# Reading the interface between a nanobody and ribosomal protein bS6

The target is bacterial small ribosomal subunit protein bS6: MRTYETVLIVNPQIVGDEYTAVIEKFKGVLTDQNAEILKVDEWGTKRLAYPVKKCEQGTYVLINFNAENVVIKEFERRMRLDDAVIKFQTLILENGLEEVAEAEESVEEAEEGATEEKADE

The starting binder is a nanobody (VHH): EVQLLESGGGEVQPGGSLRLSCAASGFTFSRTAMSWYRQAPGKQREWVSTIIGAGYAEFAESVKGRFTISRDNAKNTLYLQMSSLRAEDTAVYYCAKLKNYAADFGPSSAEYWGQGTLVTVKP

Co-folded model of the target and the binder:
């Protein structure tokens, strides 16, 4: 069991519900093989440094997960076969997920547009 | 306040190696895309490498295979390991924090810059 990070680059023309379906599909490939998904970070569409599969942009998704090594072979096989995925790369994280090194952010009741101060007059 | 402090520059012989460091503070380092750029005298600042996530990296064609980029999220430090250095690698090297959701990795996507560290490869 090791911790991995996969960067998945999706064809930028895949948007909305179809994009969501792609992400859920690959999360399912992992969970069906008893991988534990730790984090999914969606970084949005970016212009590529060079074209990939004739796309000049790509939508970046990062997935952190724990899995046995054999899971990686099938996960990458599935990504390689899916036309929605223009590029991917999986790395072993030697020190696990970095969330231990992050300061925990407080979720505050007042964080989001919570206070509209009415002028006292 | 965002601060980026480069170090590790110096003189090196052709074919030699250096490791640059960039100490970062003032933002959530582990969630931020980070880049190295360089600027030779009289030239435009050019992209060298970007790291996103824990280790996904892209490189300019001119340095691919010779440079590696890494980060240590526990120390909030970005690294550039340079090897097989050539005279044309002589430049001031800059660490940069990219804008969130930046549209590309070019210099216009850098939000904050370090002061730079000079790398000189002797002829």
């Amino acid at each position: 069991m090791r911790t991995y990070e996969t960067v998945l680059i999706v064809n930028p023309q895949i948007v909305g519900d179809e994009y969501t379906a792609v992400i859920e599909k690959f999360k399912g490939v992992l969970t069906d093989q008893n991988a534990e998904i730790l984090k999914v970070d969606e970084w949005g569409t970016k212009r590529l440094a060079y074209p990939v599969k004739k796309c000049e942009q790509g939508t970046y998704v990062l997935i952190n997960f724990n899995a046995e090594n054999v899971v990686i072979k099938e996960f990458e096989r599935r990504m390689r076969l899916d036309d929605a995925v223009i590029k991917f790369q999986t790395l072993i994280l030697e020190n696990g997920l970095e969330e231990v090194a992050e300061a925990e952010e407080s979720v505050e009741e007042a964080e989001e547009g919570a206070t509209e101060e009415k002028a006292d007059e | 306040e965002v601060q980026l402090l480069e170090s590790g520059g110096g003189e090196v012989q052709p074919g030699g190696s250096l490791r640059l460091s960039c100490a970062a503070s003032g933002f959530t380092f582990s969630r931020t895309a980070m880049s190295w750029y360089r600027q030779a005298p009289g030239k435009q600042r050019e992209w060298v490498s970007t790291i996103i996530g824990a280790g996904y990296a892209e490189f300019a064609e001119s340095v691919k295979g010779r440079f590696t980029i890494s980060r240590d999220n526990a120390k909030n430090t970005l690294y550039l390991q340079m090897s097989s250095l050539r005279a044309e690698d002589t430049a001031v090297y800059y660490c940069a924090k990219l804008k969130n959701y930046a549209a590309d990795f070019g210099p216009s996507s850098a939000e904050y810059w370090g002061q730079g560290t000079l790398v000189t490869v002797k002829p």

The site is a face of the target's β-sheet and the adjoining loops. The binder's CDR2 lies over target E5, V7, Y60, K87 and Q89, while CDR3 follows target W43, K46 and R47. Numbering is sequential along each chain, with no antibody scheme applied. All structures and effects on binding here are computed estimates, and none has been measured. Each mutant is built from the best design so far, called the baseline, and compared with it.

## 1. Positions 33, 54 and 101

The replacements are A to I at position 33 (CDR1), A to Y at position 54 (CDR2) and Y to S at position 101 (CDR3). Binder A33 and Y101 rest against target W43, and the A54 backbone hydrogen-bonds to target E5.

Predicted recognition of the target improves, and this mutant becomes the baseline. Binder Y54 keeps the backbone bond and adds packing against target E5, L93 and L97. I33 stays on target W43, while S101 only grazes it. Binder N100 now meets that tryptophan and makes a backbone hydrogen bond to target K46. Covering the leucines with a ring plausibly helps, but no replacement is tested alone.

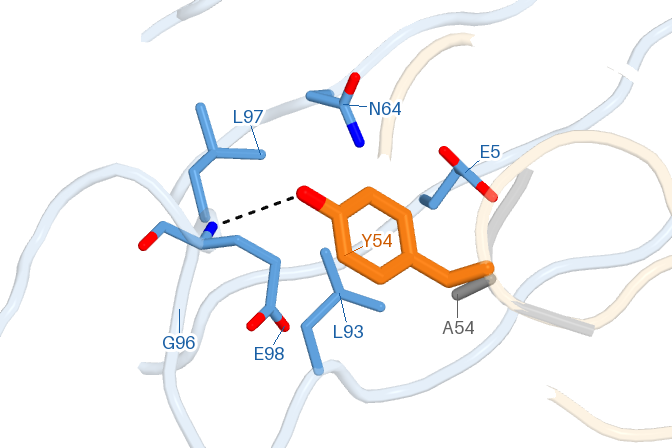
A to Y at position 54 near target E5, L93 and L97, with the old side chain gray, the new one orange and target residues blue. Only one of the repeated predictions is pictured each time, with dashes for its possible hydrogen bonds; the text goes by what most predictions agree on, which may be fewer bonds.

## 2. Positions 53 and 54

This mutant has G to K at position 53 and Y to K at position 54. Binder G53 lightly touches target E5, W43 and L62, next to where Y54 packs.

The complex is predicted to bind far less tightly than the baseline, and no reliable pose emerges. Lysine might seem suited to the acidic target E5, but there may be no room for it at position 53.

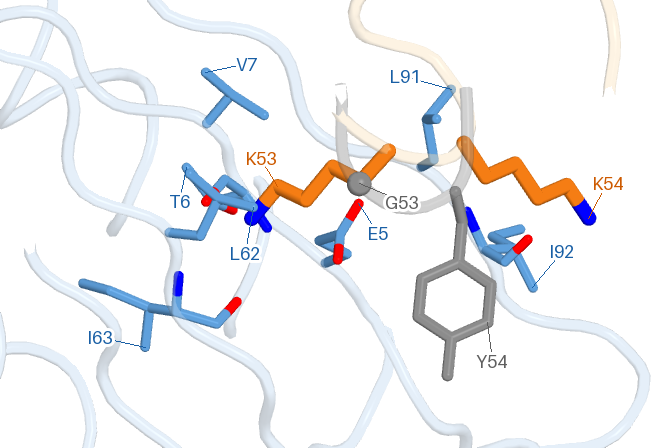
Lysines at positions 53 and 54, overlaid on the earlier pose near target E5, V7 and L62.

## 3. Positions 53 and 100

Here G to I at position 53 joins N to W at position 100. The glycine sits close to the target's sheet, and the asparagine contacts target W43 and K46.

The prediction is a much worse binder, with no dependable placement. Both replacements add bulk near target W43, so crowding is a reasonable guess.

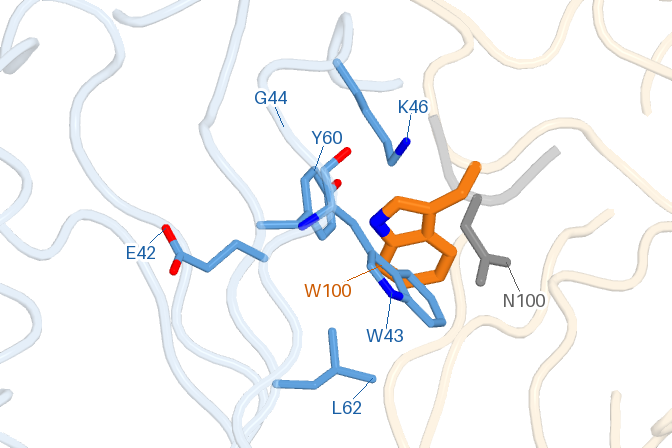
N to W at position 100, overlaid on the earlier pose near target W43, G44 and K46.

## 4. Positions 33 and 54

The replacements are I to A at position 33 and Y to V at position 54. Binder I33 leans on target W43, and Y54 on target E5, L93 and L97.

Modelled recognition is poorer than in the baseline. The binder shifts, and V54 reaches target L91 but not L97. A33 still meets target W43, although binder N100 no longer does. The smaller side chains may support the loops less well.

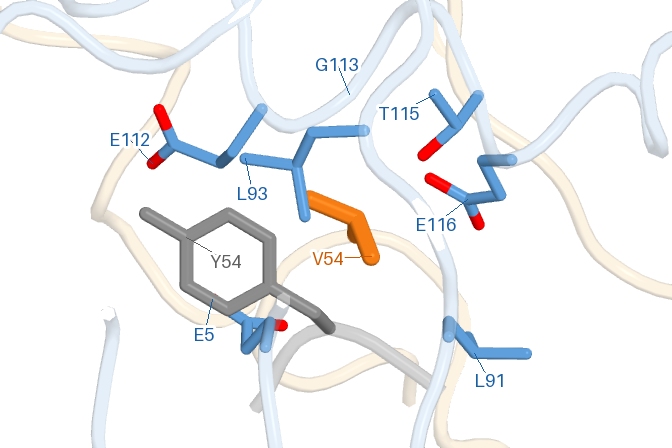
Y to V at position 54, with target E5, L91 and L93.

## 5. Positions 54 and 101

Y to V at position 54 now comes with S to R at position 101. The tyrosine covers target L93 and L97, while the serine only brushes target W43 and K46.

This complex is expected to bind about as tightly as the baseline, which stays in place. V54 lies against target L91 and L93, R101 hydrogen-bonds to the backbone of target E42, and binder Y56 picks up target I9. Either valine is adequate alongside I33, or the arginine offsets its cost.

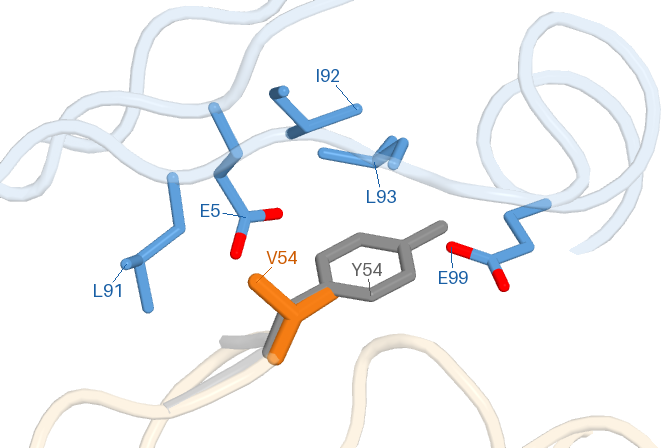
Y to V at position 54, with target E5, L91, I92 and L93.

## 6. Positions 53 and 56

This mutant pairs G to V at position 53 with Y to M at position 56. The glycine skims the sheet, while binder Y56 lies across target V7, K87 and Q89 and hydrogen-bonds to that lysine.

It is predicted to be a far worse binder, and its pose is uncertain. Losing the ring may matter, but every mutant with a side chain at position 53 has fared badly, suggesting a need for glycine's small size or backbone freedom.

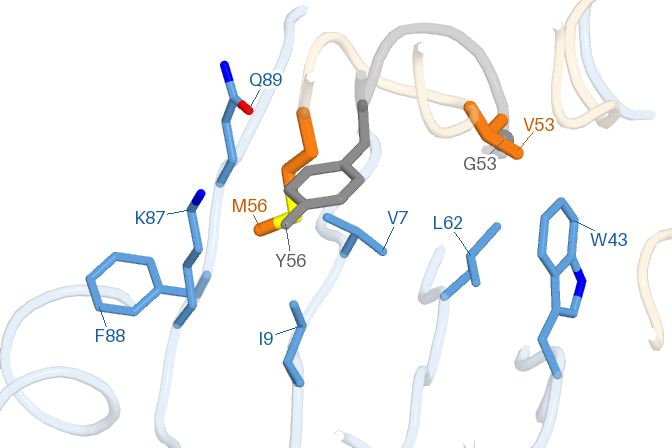
G to V at position 53 and Y to M at position 56, with target V7, W43, L62 and K87.

## 7. Positions 33 and 103

The replacements are I to T at position 33 and A to P at position 103. Binder I33 contacts target W43, and binder A103 shares a backbone-to-backbone hydrogen bond with target R47.

Computed recognition improves, making this the new baseline. P103 keeps the bond, while T33 has only slight contact with target W43, so these contacts do not explain the gain. Proline can still accept a hydrogen bond through its carbonyl, and it may stiffen CDR3 in a useful shape, though the threonine could also contribute.

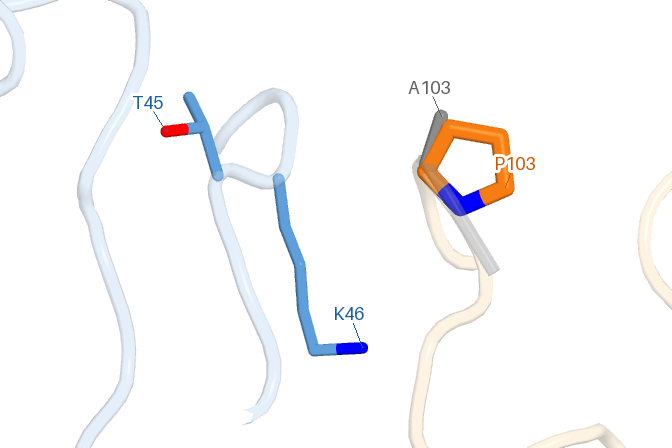
A to P at position 103, beside target T45 and K46.

## 8. Positions 28, 54 and 105

This mutant carries T to M at position 28, Y to L at position 54 and F to I at position 105. Binder T28 touches target E102, and F105 rests on target K46. In this baseline, Y54 also packs against target E98 and hydrogen-bonds to the backbone of target E98 and E99.

Predicted binding is far weaker, with no trustworthy pose. Leucine cannot supply tyrosine's side-chain hydrogen bonds, which may be part of the cost.

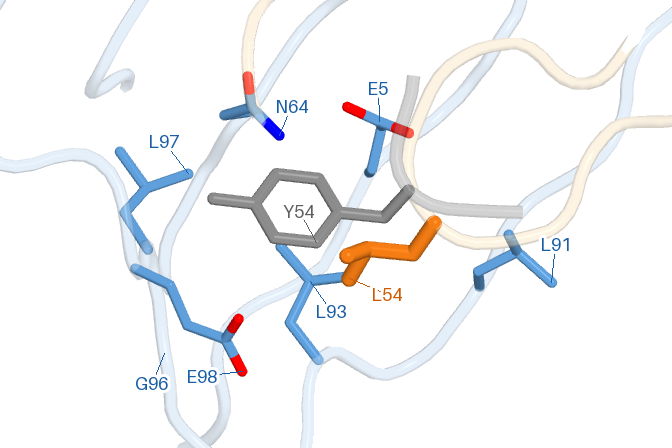
Y to L at position 54, overlaid on the earlier pose near target L93, L97 and E98.

## 9. Positions 54, 56 and 103

Here we have Y to A at position 54, Y to F at position 56 and P to I at position 103. The old residues engage the target's L93 to E99 loop, K87 and R47, respectively.

The prediction is a worse binder, in a shifted pose. A54 retains only its backbone bond to target E5, and I103 keeps the one to target R47. F56 still packs on the sheet but loses its hydrogen bond to target K87. Binder E58 leaves target Y60 for a salt bridge with that lysine. The lost tyrosine interactions are a likely cause.

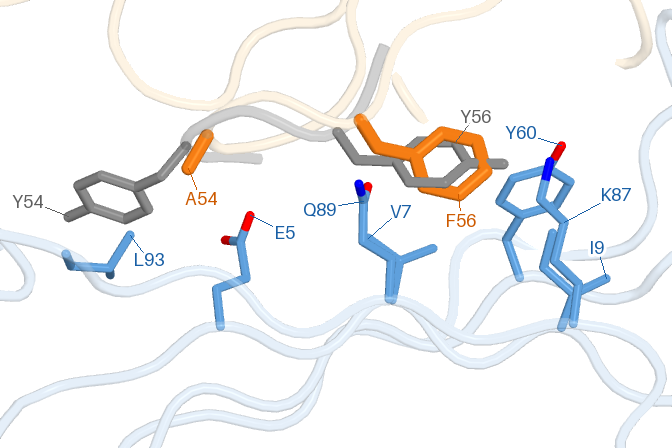
Y to A at position 54 and Y to F at position 56, with target E5, V7, K87 and L93.

## 10. Positions 31, 54 and 103

The replacements are R to S at position 31, Y to V at position 54 and P to G at position 103. Binder R31, in CDR1, forms salt bridges with target E5 and D41 and a hydrogen bond with target N64, despite lying against the like-charged target K39. Y54 holds the target loop, and P103 bonds to target R47.

Predicted recognition is far poorer, and the binder cannot be placed reliably. Lost charge pairing, reduced packing and a floppier CDR3 could all contribute.

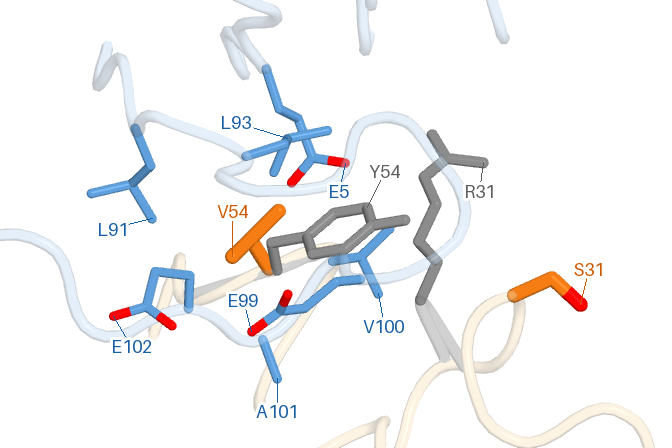
R to S at position 31 and Y to V at position 54, with target E5, L91 and L93.

## 11. Positions 100, 101 and 104

This CDR3 mutant has N to E at position 100, S to T at position 101 and D to E at position 104. Binder N100 contacts target W43 and K46, S101 skims both, and D104 packs and pairs its charge with target R47.

The modelled complex binds far less tightly. The pose moves, and although E104 keeps the salt bridge, E100 and T101 merely graze target K46. Losing the asparagine's contacts may be the main problem.

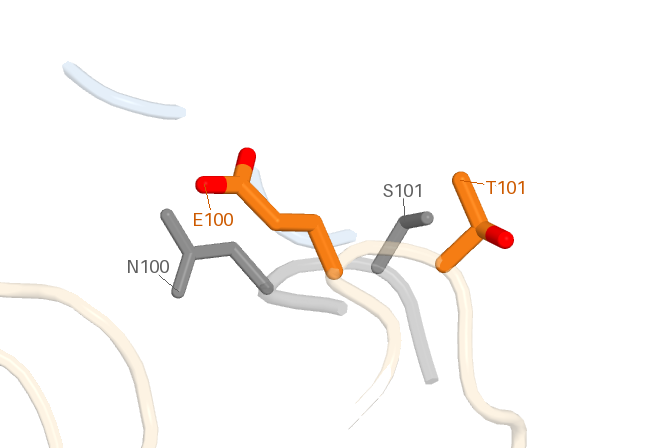
N to E at position 100 and S to T at position 101, with no target residue near enough to draw.

## 12. Positions 31, 54 and 107

R to S at position 31 and Y to V at position 54 now accompany P to D at position 107. Binder R31 pairs with target E5 and D41, Y54 meets the target loop, and P107 in CDR3 has no stable contact.

This is expected to be a much worse binder. In its altered pose, neither S31 nor D107 holds the target, and V54 reaches just target E5 and L93. Since valine is tolerated in mutant 5, suspicion falls on losing the arginine, though that comparison involves an earlier baseline.

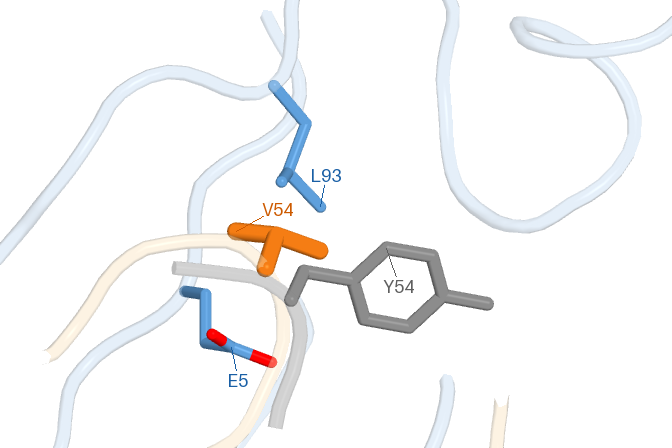
Y to V at position 54, beside target E5 and L93.

## 13. Positions 28, 58 and 104

The replacements are T to V at position 28, E to D at position 58 and D to E at position 104. Binder T28 touches target E102, E58 hydrogen-bonds to target Y60, and D104 pairs with target R47.

Computed recognition is far poorer, and the binder moves. V28 only brushes target E99, D58 bonds to target Y50 and K87, and E104 keeps its salt bridge without the packing. All charges are preserved, so side-chain length and polarity probably matter here.

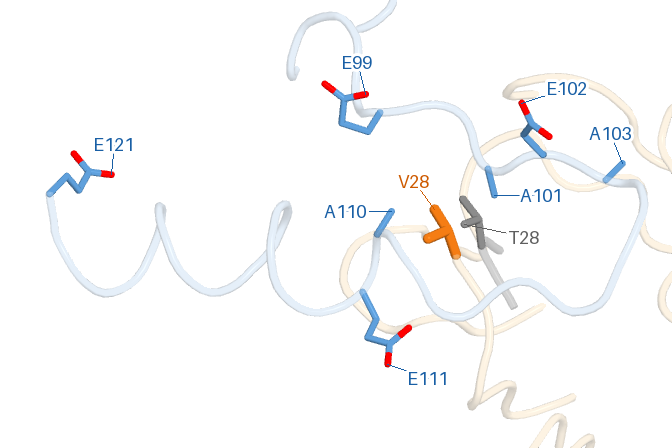
T to V at position 28, with target E99, A101 and E102.

## 14. Positions 27 and 100

This mutant combines F to N at position 27 with N to E at position 100. Binder F27, in CDR1, makes no lasting target contact, while N100 engages target W43 and K46.

The complex is predicted to bind far less tightly. The pose shifts, N27 stays off the target, and E100 hardly reaches target K46. The echo of mutant 11 argues against glutamate here, although removing F27 could also disturb the fold of CDR1.

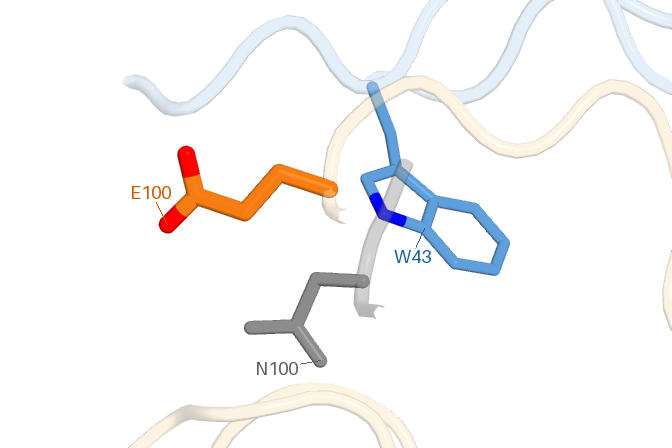
N to E at position 100, beside target W43.

## 15. Positions 59 and 101

Here F to Y at position 59 (CDR2) joins S to L at position 101. Both old residues make only glancing contact, F59 with target Y50 and S101 with target W43 and K46.

The prediction is a far worse binder with no settled pose. The contacts do not explain this, and size alone is unconvincing because position 101 accommodates arginine in mutant 5.

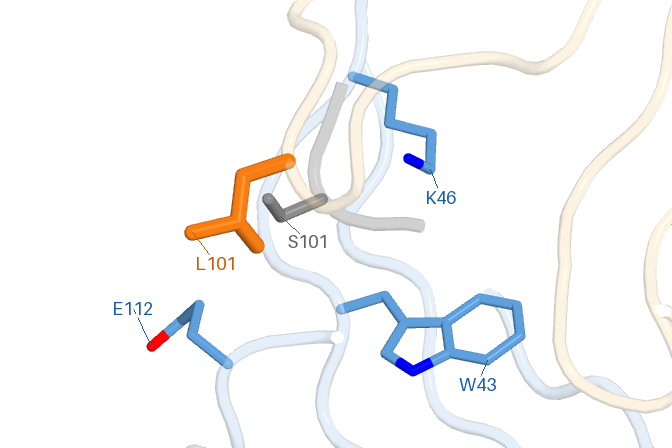
S to L at position 101, overlaid on the earlier pose near target W43 and K46.

## 16. Positions 26 and 102

The replacements are G to Y at position 26 (CDR1) and A to E at position 102 (CDR3). Binder G26 has no persistent contact, and the A102 backbone hydrogen-bonds to target K46.

Modelled recognition is far poorer. Binder E102 keeps that bond and Y26 gains no steady partner, but the pose changes and binder N100 comes off target W43. An indirect effect on either loop's shape is possible.

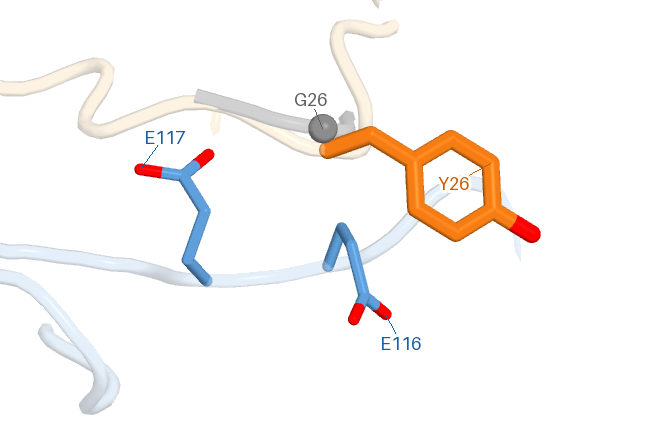
G to Y at position 26, with target E116 and E117.

## 17. Positions 59 and 103

This mutant has F to V at position 59 and P to Y at position 103. Binder F59 grazes target Y50, and P103 bonds to the backbone of target R47.

The complex is expected to bind far less tightly. V59 still grazes target Y50, while Y103 keeps the backbone bond, packs against target K46, R47 and Q57, and hydrogen-bonds to that glutamine. However, the binder shifts, Y56 loses its packing on target K87, and N100 loses target W43 and K46. The local gains appear to cost more elsewhere.

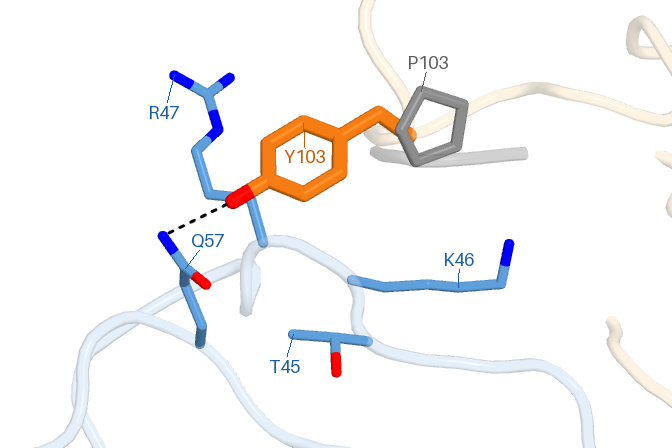
P to Y at position 103, with target K46, R47 and Q57.

## What this target wants from a binder

The best design overall is mutant 7: EVQLLESGGGEVQPGGSLRLSCAASGFTFSRTTMSWYRQAPGKQREWVSTIIGYGYAEFAESVKGRFTISRDNAKNTLYLQMSSLRAEDTAVYYCAKLKNSAPDFGPSSAEYWGQGTLVTVKP

It differs from the start by T33, Y54, S101 and P103. It is predicted to bind far better than the start, with moderate confidence in the modelled interface.

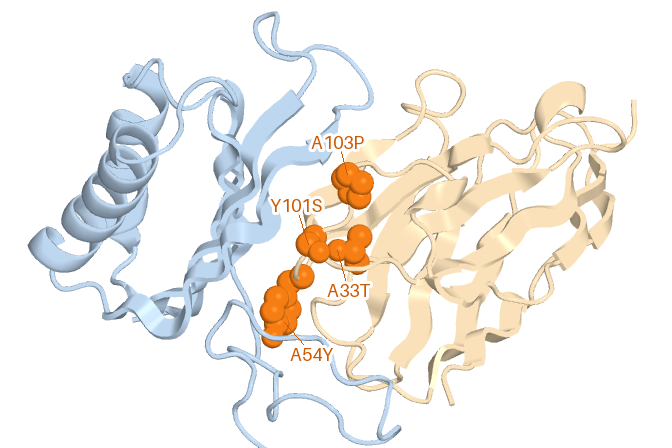
The whole final complex, with the target pale blue, the binder pale orange and side chains that differ from the start as orange spheres.

In CDR1 and CDR2, the predictions favor an arginine at position 31 for target E5 and D41, and a glycine at 53 beside the hydrophobic I52. They favor tyrosines that both pack and hydrogen-bond, at 54 against the target's L93 to E99 loop and at 56 against target V7, K87 and Q89. A glutamate at 58 has the reach for target Y60.

In CDR3, they favor backbone hydrogen bonds along target K46 and R47, with asparagine at 100, alanine at 102 and proline at 103. Binder D104 pairs with the target arginine, and F105 covers the lysine.

The predictions argue against a side chain at 53, glutamate at 100, loss of the arginine at 31, and new contacts that displace the binder. Because every mutant combines replacements, these preferences for single positions remain inferences.